The target is the addiction module toxin RelE from an unclassified Nostoc.

Target sequence: MYKIEFSPKAERAFSKLSELVREKITLKIDNLTFDPRPPGVKKLKGGKNQYRIRVENYRILYTIEDSILLILIVDLGDRKEIYKNM

Starting antibody Fv, numbered sequentially along each chain: VH: QVQLVETGGGLVQPGGSLRLSCEASEITISDYAMTWVRQAPGKGLEWVSLIDTDGETHLSDSLKGRFTVSRDNSKNTMNLEMNSLRAGDTAVYYCARVNESLFNALDVWGQGTTVTVSS VL: AIQLTQSPSSLSASVGDRVTITCQATHDTNLEMNWYQQKPGKAPKLLIYDDDTLHTGVPSRFSGSGFGTTFTFTISSLQPEDIATYFCHQDLEDFMIFGPGTKVEIK

This is the structural model for those sequences.
Amino acid sequence: MYKIEFSPKAERAFSKLSELVREKITLKIDNLTFDPRPPGVKKLKGGKNQYRIRVENYRILYTIEDSILLILIVDLGDRKEIYKNM
Amino acid sequence: QVQLVETGGGLVQPGGSLRLSCEASEITISDYAMTWVRQAPGKGLEWVSLIDTDGETHLSDSLKGRFTVSRDNSKNTMNLEMNSLRAGDTAVYYCARVNESLFNALDVWGQGTTVTVSS
Amino acid sequence: AIQLTQSPSSLSASVGDRVTITCQATHDTNLEMNWYQQKPGKAPKLLIYDDDTLHTGVPSRFSGSGFGTTFTFTISSLQPEDIATYFCHQDLEDFMIFGPGTKVEIK
Repeated sequence: MYKIEFSPKAERAFSKLSELVREKITLKIDNLTFDPRPPGVKKLKGGKNQYRIRVENYRILYTIEDSILLILIVDLGDRKEIYKNM
Repeated sequence: QVQLVETGGGLVQPGGSLRLSCEASEITISDYAMTWVRQAPGKGLEWVSLIDTDGETHLSDSLKGRFTVSRDNSKNTMNLEMNSLRAGDTAVYYCARVNESLFNALDVWGQGTTVTVSS
Repeated sequence: AIQLTQSPSSLSASVGDRVTITCQATHDTNLEMNWYQQKPGKAPKLLIYDDDTLHTGVPSRFSGSGFGTTFTFTISSLQPEDIATYFCHQDLEDFMIFGPGTKVEIK
């Protein structure tokens, strides 16, 4: 249903992860194509229309463009690092 | 340093009205979701209302119909209109900033303004 | 509807003691917990967000943990300046909720 795209920043962060972590994150991201607002999602209230999902100690930040069925993965990483970049 | 300052508190009779203001400094208030939280004497914190960056408002169910939250971007203020006040509305009213970088935690608080509803 | 409770409602401890406060949700929201400190006569101050992440400038003696419906807040070595009421908090889609608070005093 929804198409997934990665920002350059998110692509770099993803490539640095271990294979095991990439596999877990990929499963979570793939589920967004069917349900862009899954249980446990949080909409961030900063006006950027960003959402956050959790995978263990990792956070995935993304936007949803419902009109064109697009999910853009904006950033991802360990929660201690991701808040420094926001 | 980001600061929030509440004004407009005071003594009011039951059934009366009051308007609180929260003025922000060193930030543009419309860039953030903003919230009101109150605390009755000797009691805990109770969420009152929120206005998001798009101007959409949310209020505690028990306060709908009596309270209205709004923002005046020209004055860099968030406001709380309180009508049909009751003794149970006696509290210190705080405004606070919602910080999306902290997953919507409340990272800046004002010092509060006191509303006393008494006959 | 979801509610947060805290235990104990108050406690008294000596300087240097380990203090633990529990926040209990009535059901699992799968959302992070935040913690605030309110010193007497002052506004609340954010200490911990995202379950266990310390806000900037918060001393390392403070910590948080938990998952599901049970979350804990710990002061590893109580200091005199830690006299305060501590609140847990969750941000939901259309509203926010706070725990009732735990008052911490020095013996």

All structures and binding changes here come from a computer model assessing predicted interfaces, and none has been measured.

## Mutant 1: light-chain D52N

On this prediction, light-chain D52N would weaken binding. In the starting design, D52 sits in CDR-L2 and forms a salt bridge with R79, on a target helix. Asparagine keeps the shape of aspartate but drops its charge. The mutant has no reliable pose to inspect, but losing that charge pair is the natural inference.

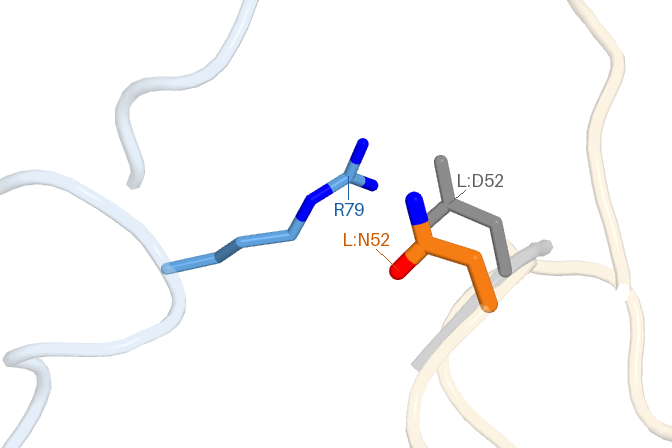
Light-chain D52N beside target R79, with the old side chain in gray, the new one in orange and target residues in blue. Only one of the repeated predictions is pictured each time, with dashes for its possible hydrogen bonds; the text goes by what most predictions agree on, which may be fewer bonds.

## Mutant 2: heavy-chain F103Y, light-chain D91N

The mutant with heavy-chain F103Y and light-chain D91N is predicted to bind far less avidly than the current lead. F103, in CDR-H3, rests against target R52 and R59, and its backbone hydrogen-bonds to target K42. D91, in CDR-L3, pairs with both K42 and K45 of the target. One change adds a hydroxyl and the other removes a charge, and with no dependable pose we cannot divide the blame.

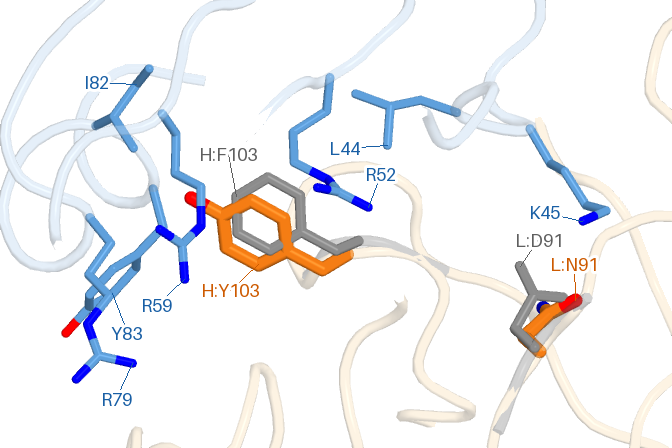
Heavy-chain F103Y and light-chain D91N, overlaid on the earlier pose, near target K45, R52, R59 and Y83.

## Mutant 3: heavy-chain N104D

Heavy-chain N104D is expected to have little effect on affinity. In CDR-H3, N104 hydrogen-bonds to the target backbone at K43 and K45. Aspartate instead forms salt bridges with target K42 and K45, while nearby heavy-chain E100 loses its bridge to target K48. This looks like an even trade, so N104 stays.

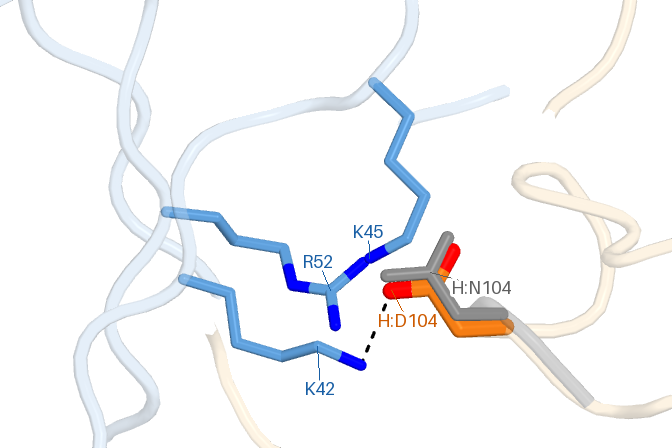
Heavy-chain N104D with target K42, K45 and R52, the old binder overlaid on the new pose.

## Mutant 4: heavy-chain S101G, light-chain L92F

For heavy-chain S101G with light-chain L92F, the computed verdict is a loss. S101, in CDR-H3, only grazes target Y83 and M86, while L92, in CDR-L3, hydrogen-bonds through its backbone to target K45. Glycine could loosen one loop and phenylalanine could crowd the other, but the mutant's placement is too uncertain to tell.

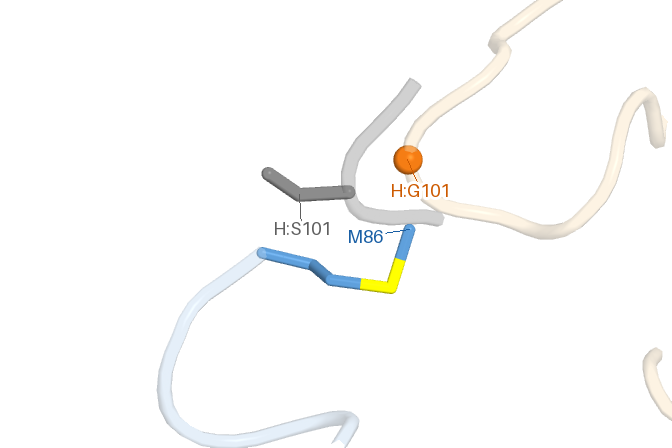
Heavy-chain S101G near target M86.

## Mutant 5: heavy-chain D31L, light-chain D50Q

Heavy-chain D31L with light-chain D50Q yields a binder predicted to grip much less firmly than the current lead. D31, in CDR-H1, merely brushes target G46. D50, in CDR-L2, forms a salt bridge with target R59 and a backbone hydrogen bond to target R79. Its lost charge is the more obvious suspect, but neither change is isolated and no trustworthy pose emerges.

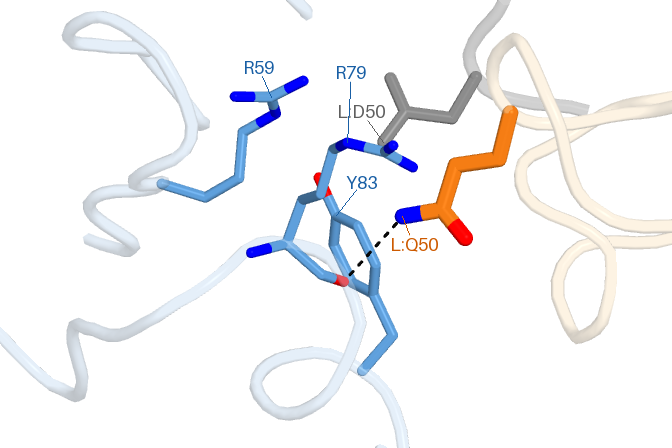
Light-chain D50Q with target R59, R79 and Y83.

## Mutant 6: heavy-chain A33H

Heavy-chain A33H is predicted to make binding much weaker. The methyl group of A33, in CDR-H1, lies against target K45, a lysine also enclosed by heavy-chain L50, V98 and N104. The mutant cannot be placed with confidence, but a histidine ring is probably too large for this space.

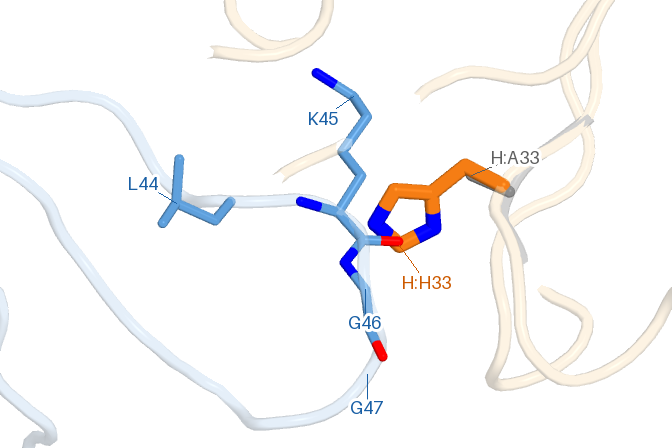
Heavy-chain A33H, overlaid on the earlier pose, beside target L44 through G47.

## Mutant 7: light-chain L31V

The light-chain L31V mutant is expected to bind about as well as the current lead. L31, in CDR-L1, leans on target K42, whereas the shorter valine only skims target G40, K42 and R54. Heavy-chain N104 picks up contact with K42, perhaps offsetting small losses elsewhere. Close packing from this position seems dispensable, though the lead keeps its leucine.

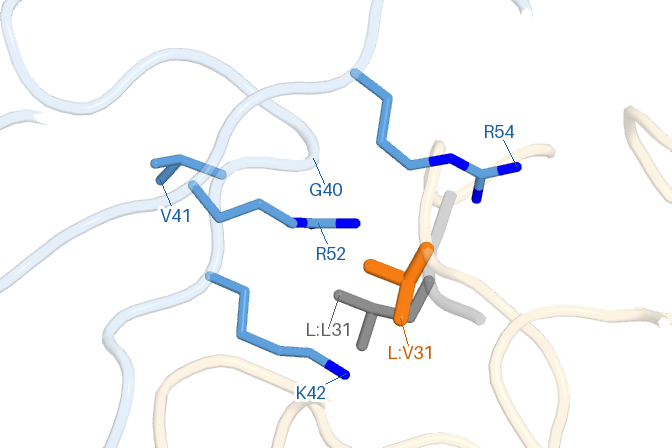
Light-chain L31V near target G40, K42 and R54.

## Mutant 8: light-chain D91S

The predicted effect of light-chain D91S on affinity is strongly detrimental. Serine is short and neutral, so it cannot replace the salt bridges from D91 to target K42 and K45. No reliable pose results, but this single change points to the aspartate as an anchor and makes D91N a plausible contributor in mutant 2.

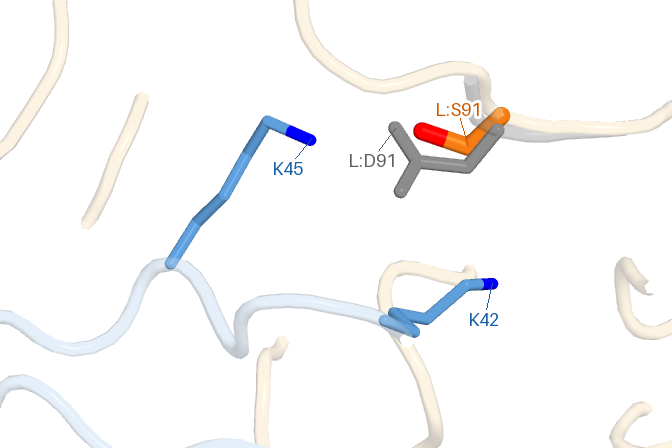
Light-chain D91S, overlaid on the earlier pose, with target K42 and K45.

## Mutant 9: heavy-chain T53V, heavy-chain D54E

Heavy-chain T53V with D54E comes out as a computed gain. Both sit in CDR-H2. Valine swaps threonine's hydroxyl for a methyl and keeps its contact with target G46 and G47. D54 has no steady contact, while the longer glutamate just reaches target G47. Heavy-chain E100 also gains packing against target K48.

Glycines leave their backbone exposed, which may suit a compact nonpolar neighbor, but the contacts shift too little to explain the gain or credit either change. Both are carried forward in the current lead.

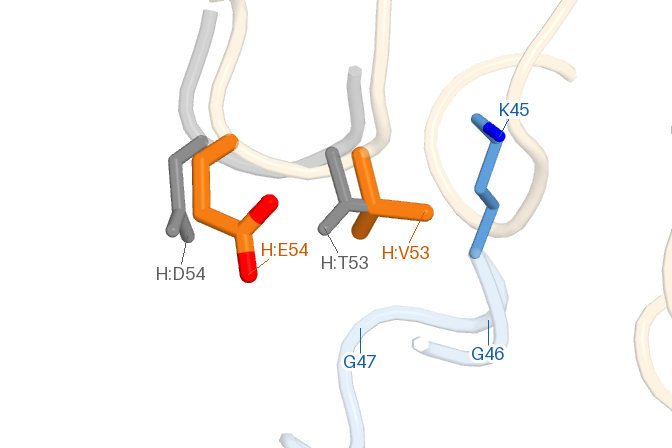
Heavy-chain T53V and D54E beside target K45, G46 and G47.

## Mutant 10: heavy-chain N104Y

Heavy-chain N104Y gives a binder modelled to hold the target far less firmly than the current lead. N104 fits against target L44 and K45 and hydrogen-bonds to that loop's backbone. The tyrosine mutant has no convincing pose. Since the similarly sized aspartate is tolerated, bulk is the likely problem.

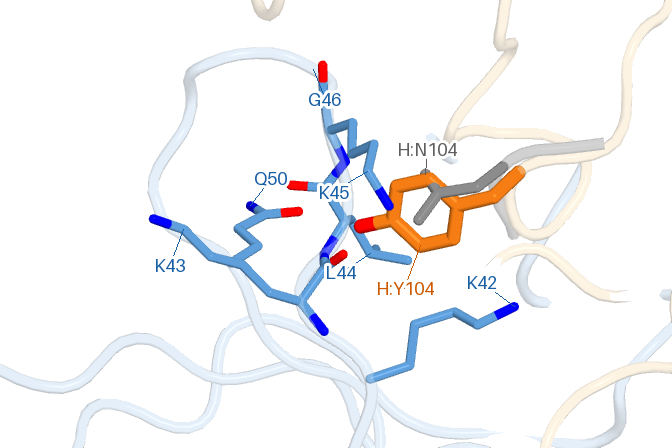
Heavy-chain N104Y, overlaid on the earlier pose, against target K42 through G46.

## Mutant 11: light-chain T53G, light-chain D91N

On this prediction, light-chain T53G with D91N would weaken binding greatly. T53, in CDR-L2, has only glancing contact with target R79, whereas D91 bridges target K42 and K45. The pose is unresolved and glycine may contribute, but every mutant so far that neutralizes D91 fares very poorly.

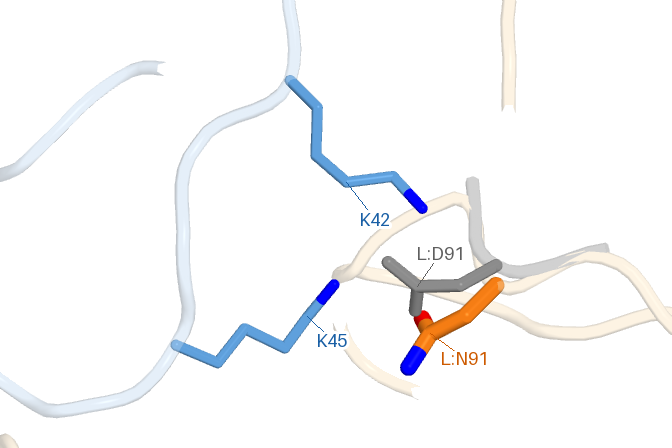
Light-chain D91N, overlaid on the earlier pose, beside target K42 and K45.

## Mutant 12: heavy-chain A33P, light-chain E93D

The mutant combining heavy-chain A33P and light-chain E93D is expected to bind much less avidly than the current lead. Proline keeps alanine's contact with target K45 and adds G46, while CDR-L3 position 93 stays peripheral with either acid. Heavy-chain V98, however, loses target K45, and heavy-chain E100 loses its salt bridge to target K48. Proline may be displacing these neighbors, although the pair does not establish that.

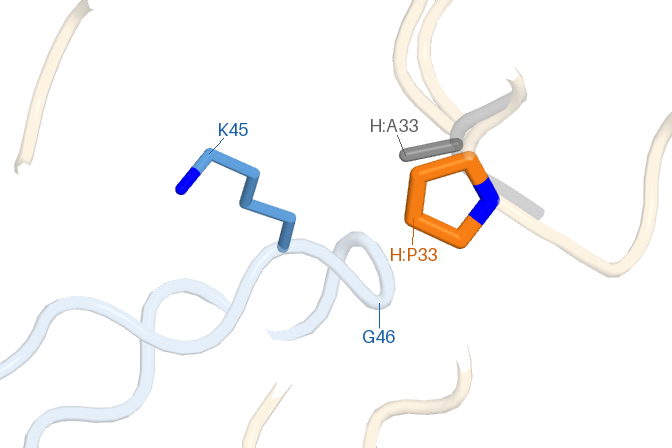
Heavy-chain A33P against target K45 and G46.

## Mutant 13: light-chain E32W

The expected effect of light-chain E32W on affinity is severely detrimental. From CDR-L1, E32 forms salt bridges with target K42 and R52. Tryptophan removes the negative charge and adds a large ring, and without a credible pose we cannot say which matters more.

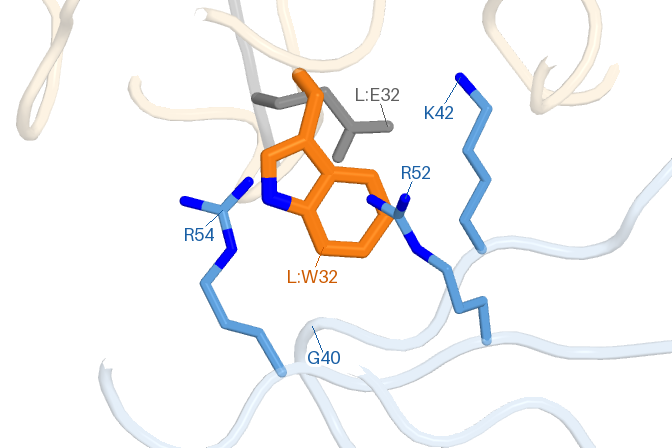
Light-chain E32W among target G40, K42, R52 and R54.

## Mutant 14: light-chain L31K

For light-chain L31K, the model's verdict is a large loss. Lysine keeps leucine's contact with target K42 and even adds a hydrogen bond to the backbone of target V41. Next door, however, light-chain N30 loses its hydrogen bonds to target R54. Given that valine is tolerated here, the likely trouble is a long, positively charged side chain near an already basic surface.

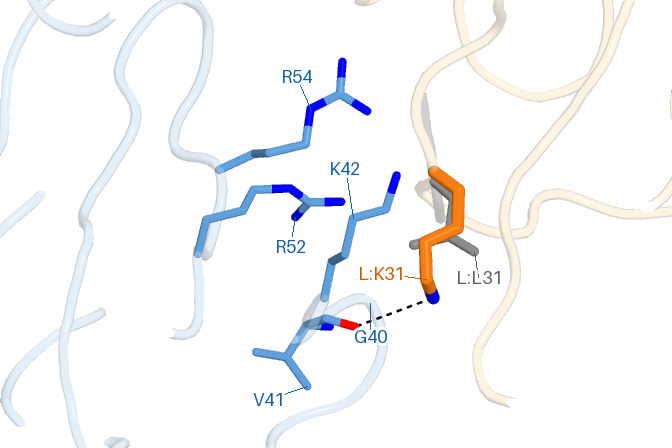
Light-chain L31K near target V41, K42 and R54.

## Mutant 15: heavy-chain F103Y

Heavy-chain F103Y yields a binder predicted to grip less firmly than the current lead. Tyrosine preserves the packing against target R52 and R59 and the backbone hydrogen bond to target K42. Only the backbone hydrogen bond from light-chain D50 to target R79 disappears, so the contacts explain little. The hydroxyl may be awkward to bury. The loss is milder than in mutant 2, consistent with D91N doing harm there.

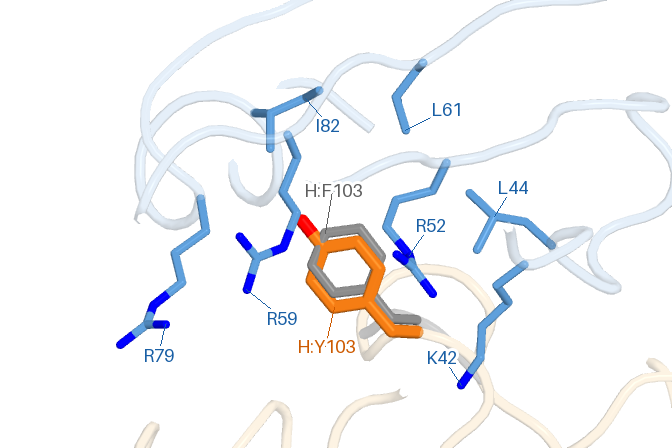
Heavy-chain F103Y among target K42, L44, R52, R59, L61, R79 and I82.

## Mutant 16: heavy-chain A33S, light-chain Y49T

By this prediction, heavy-chain A33S with light-chain Y49T would make binding far weaker. Serine trades alanine's packing against target K45 for a hydrogen bond to its backbone. At framework position 49, threonine only brushes target Y83, as the tyrosine does. Heavy-chain E100 loses its hydrogen bond to target G46, and light-chain N30 loses its bonds to target R54. Either change could be responsible, though no replacement for A33 has appeared in a favorable mutant.

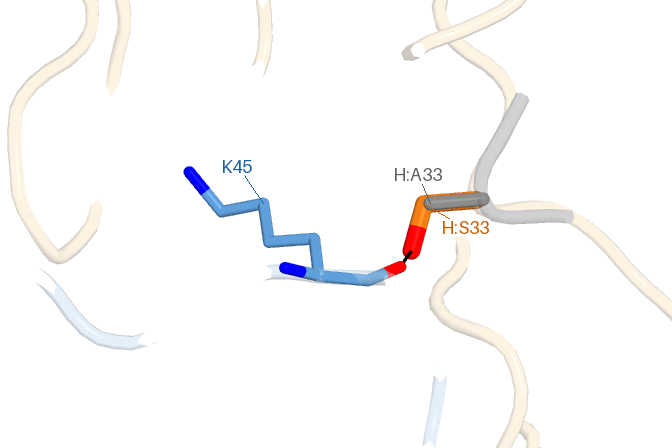
Heavy-chain A33S beside target K45.

## Mutant 17: light-chain Y49M

The light-chain Y49M mutant is predicted to bind more avidly than the current lead. Where tyrosine just grazes target Y83, methionine settles against it. In CDR-H3, heavy-chain L102 also gains contact with Y83, and heavy-chain F103 with target L44 and L61. A flexible nonpolar side chain plausibly lets this hydrophobic cluster close more snugly. Y49M joins T53V and D54E in the current lead.

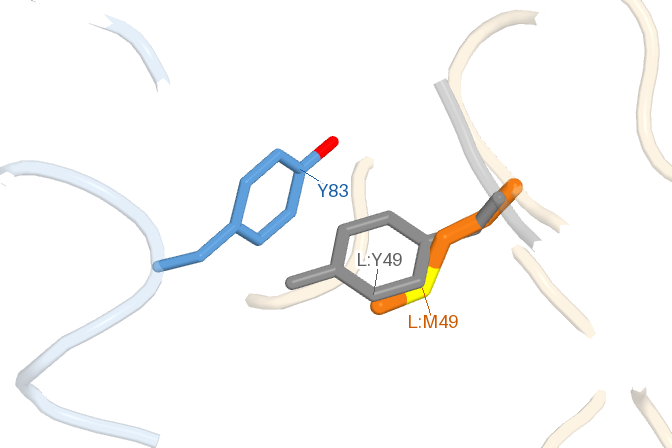
Light-chain Y49M against target Y83.

## Mutant 18: light-chain T53I

The computed effect of light-chain T53I on affinity is highly detrimental. Threonine now rests against target Y83, and isoleucine extends that contact to target R79 and K80. Across the interface, heavy-chain E54 gains a salt bridge to target K43, but heavy-chain E100 loses its bridge to target K48, V98 loses target K45, and F103 loses target L44. The larger side chain may shift the whole binder, trading central contacts for peripheral ones. It is not kept.

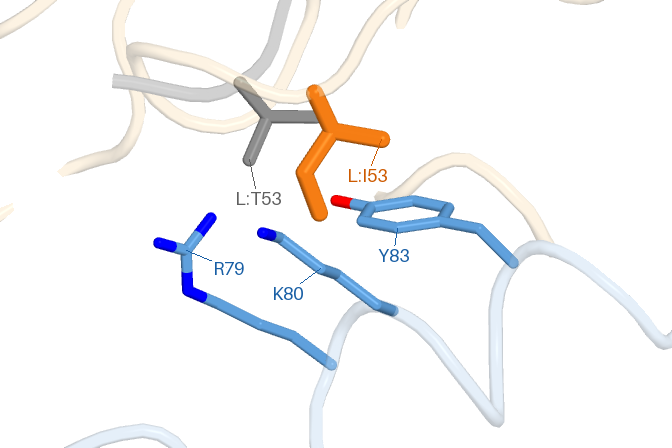
Light-chain T53I beside target R79, K80 and Y83.

## The final design

The best design overall is mutant 17, carrying heavy-chain T53V and D54E and light-chain Y49M. It is predicted to bind far better than the starting design, with moderate confidence in its interface.

Final sequence: VH: QVQLVETGGGLVQPGGSLRLSCEASEITISDYAMTWVRQAPGKGLEWVSLIDVEGETHLSDSLKGRFTVSRDNSKNTMNLEMNSLRAGDTAVYYCARVNESLFNALDVWGQGTTVTVSS VL: AIQLTQSPSSLSASVGDRVTITCQATHDTNLEMNWYQQKPGKAPKLLIMDDDTLHTGVPSRFSGSGFGTTFTFTISSLQPEDIATYFCHQDLEDFMIFGPGTKVEIK

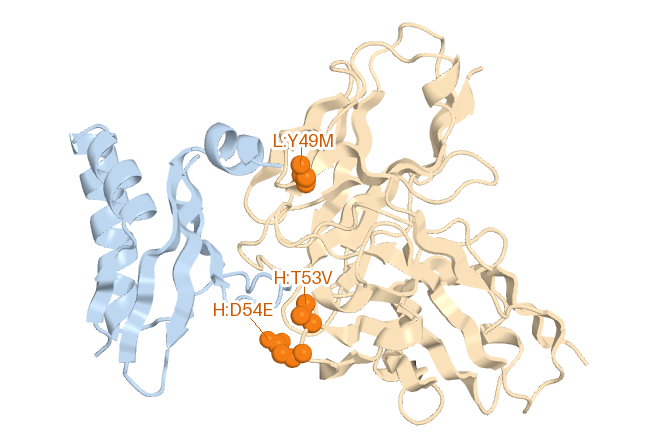
The final complex, with the target in pale blue, the binder in pale orange and side chains that differ from the start as orange spheres.

## What this target wants

The predictions favor acidic side chains facing the target's lysines and arginines. On the light chain, D91 pairs with target K42 and K45, E32 with K42 and R52, D50 with R59 and R79, D51 with R54, and D52 with R79. Single changes support keeping D91, E32 and D52, while the evidence for D50 is indirect and D51 is untested. Heavy-chain E100, also untested, adds a bridge to target K48.

Around the target loop from K42 to G47, the predictions favor compact residues: alanine at heavy-chain 33, asparagine or aspartate at heavy-chain 104, and the V53 and E54 pair in CDR-H2. Nonpolar packing completes the interface, with heavy-chain F103 reaching target L44, L61, I82 and Y83, and heavy-chain L102 and light-chain M49 against Y83.

The model disfavors neutralizing the tested acids, placing rings at heavy-chain 33 or 104, adding a hydroxyl to heavy-chain F103, putting lysine at light-chain 31, and enlarging light-chain T53 to isoleucine. A new contact appears to help only when the rest of the interface stays seated.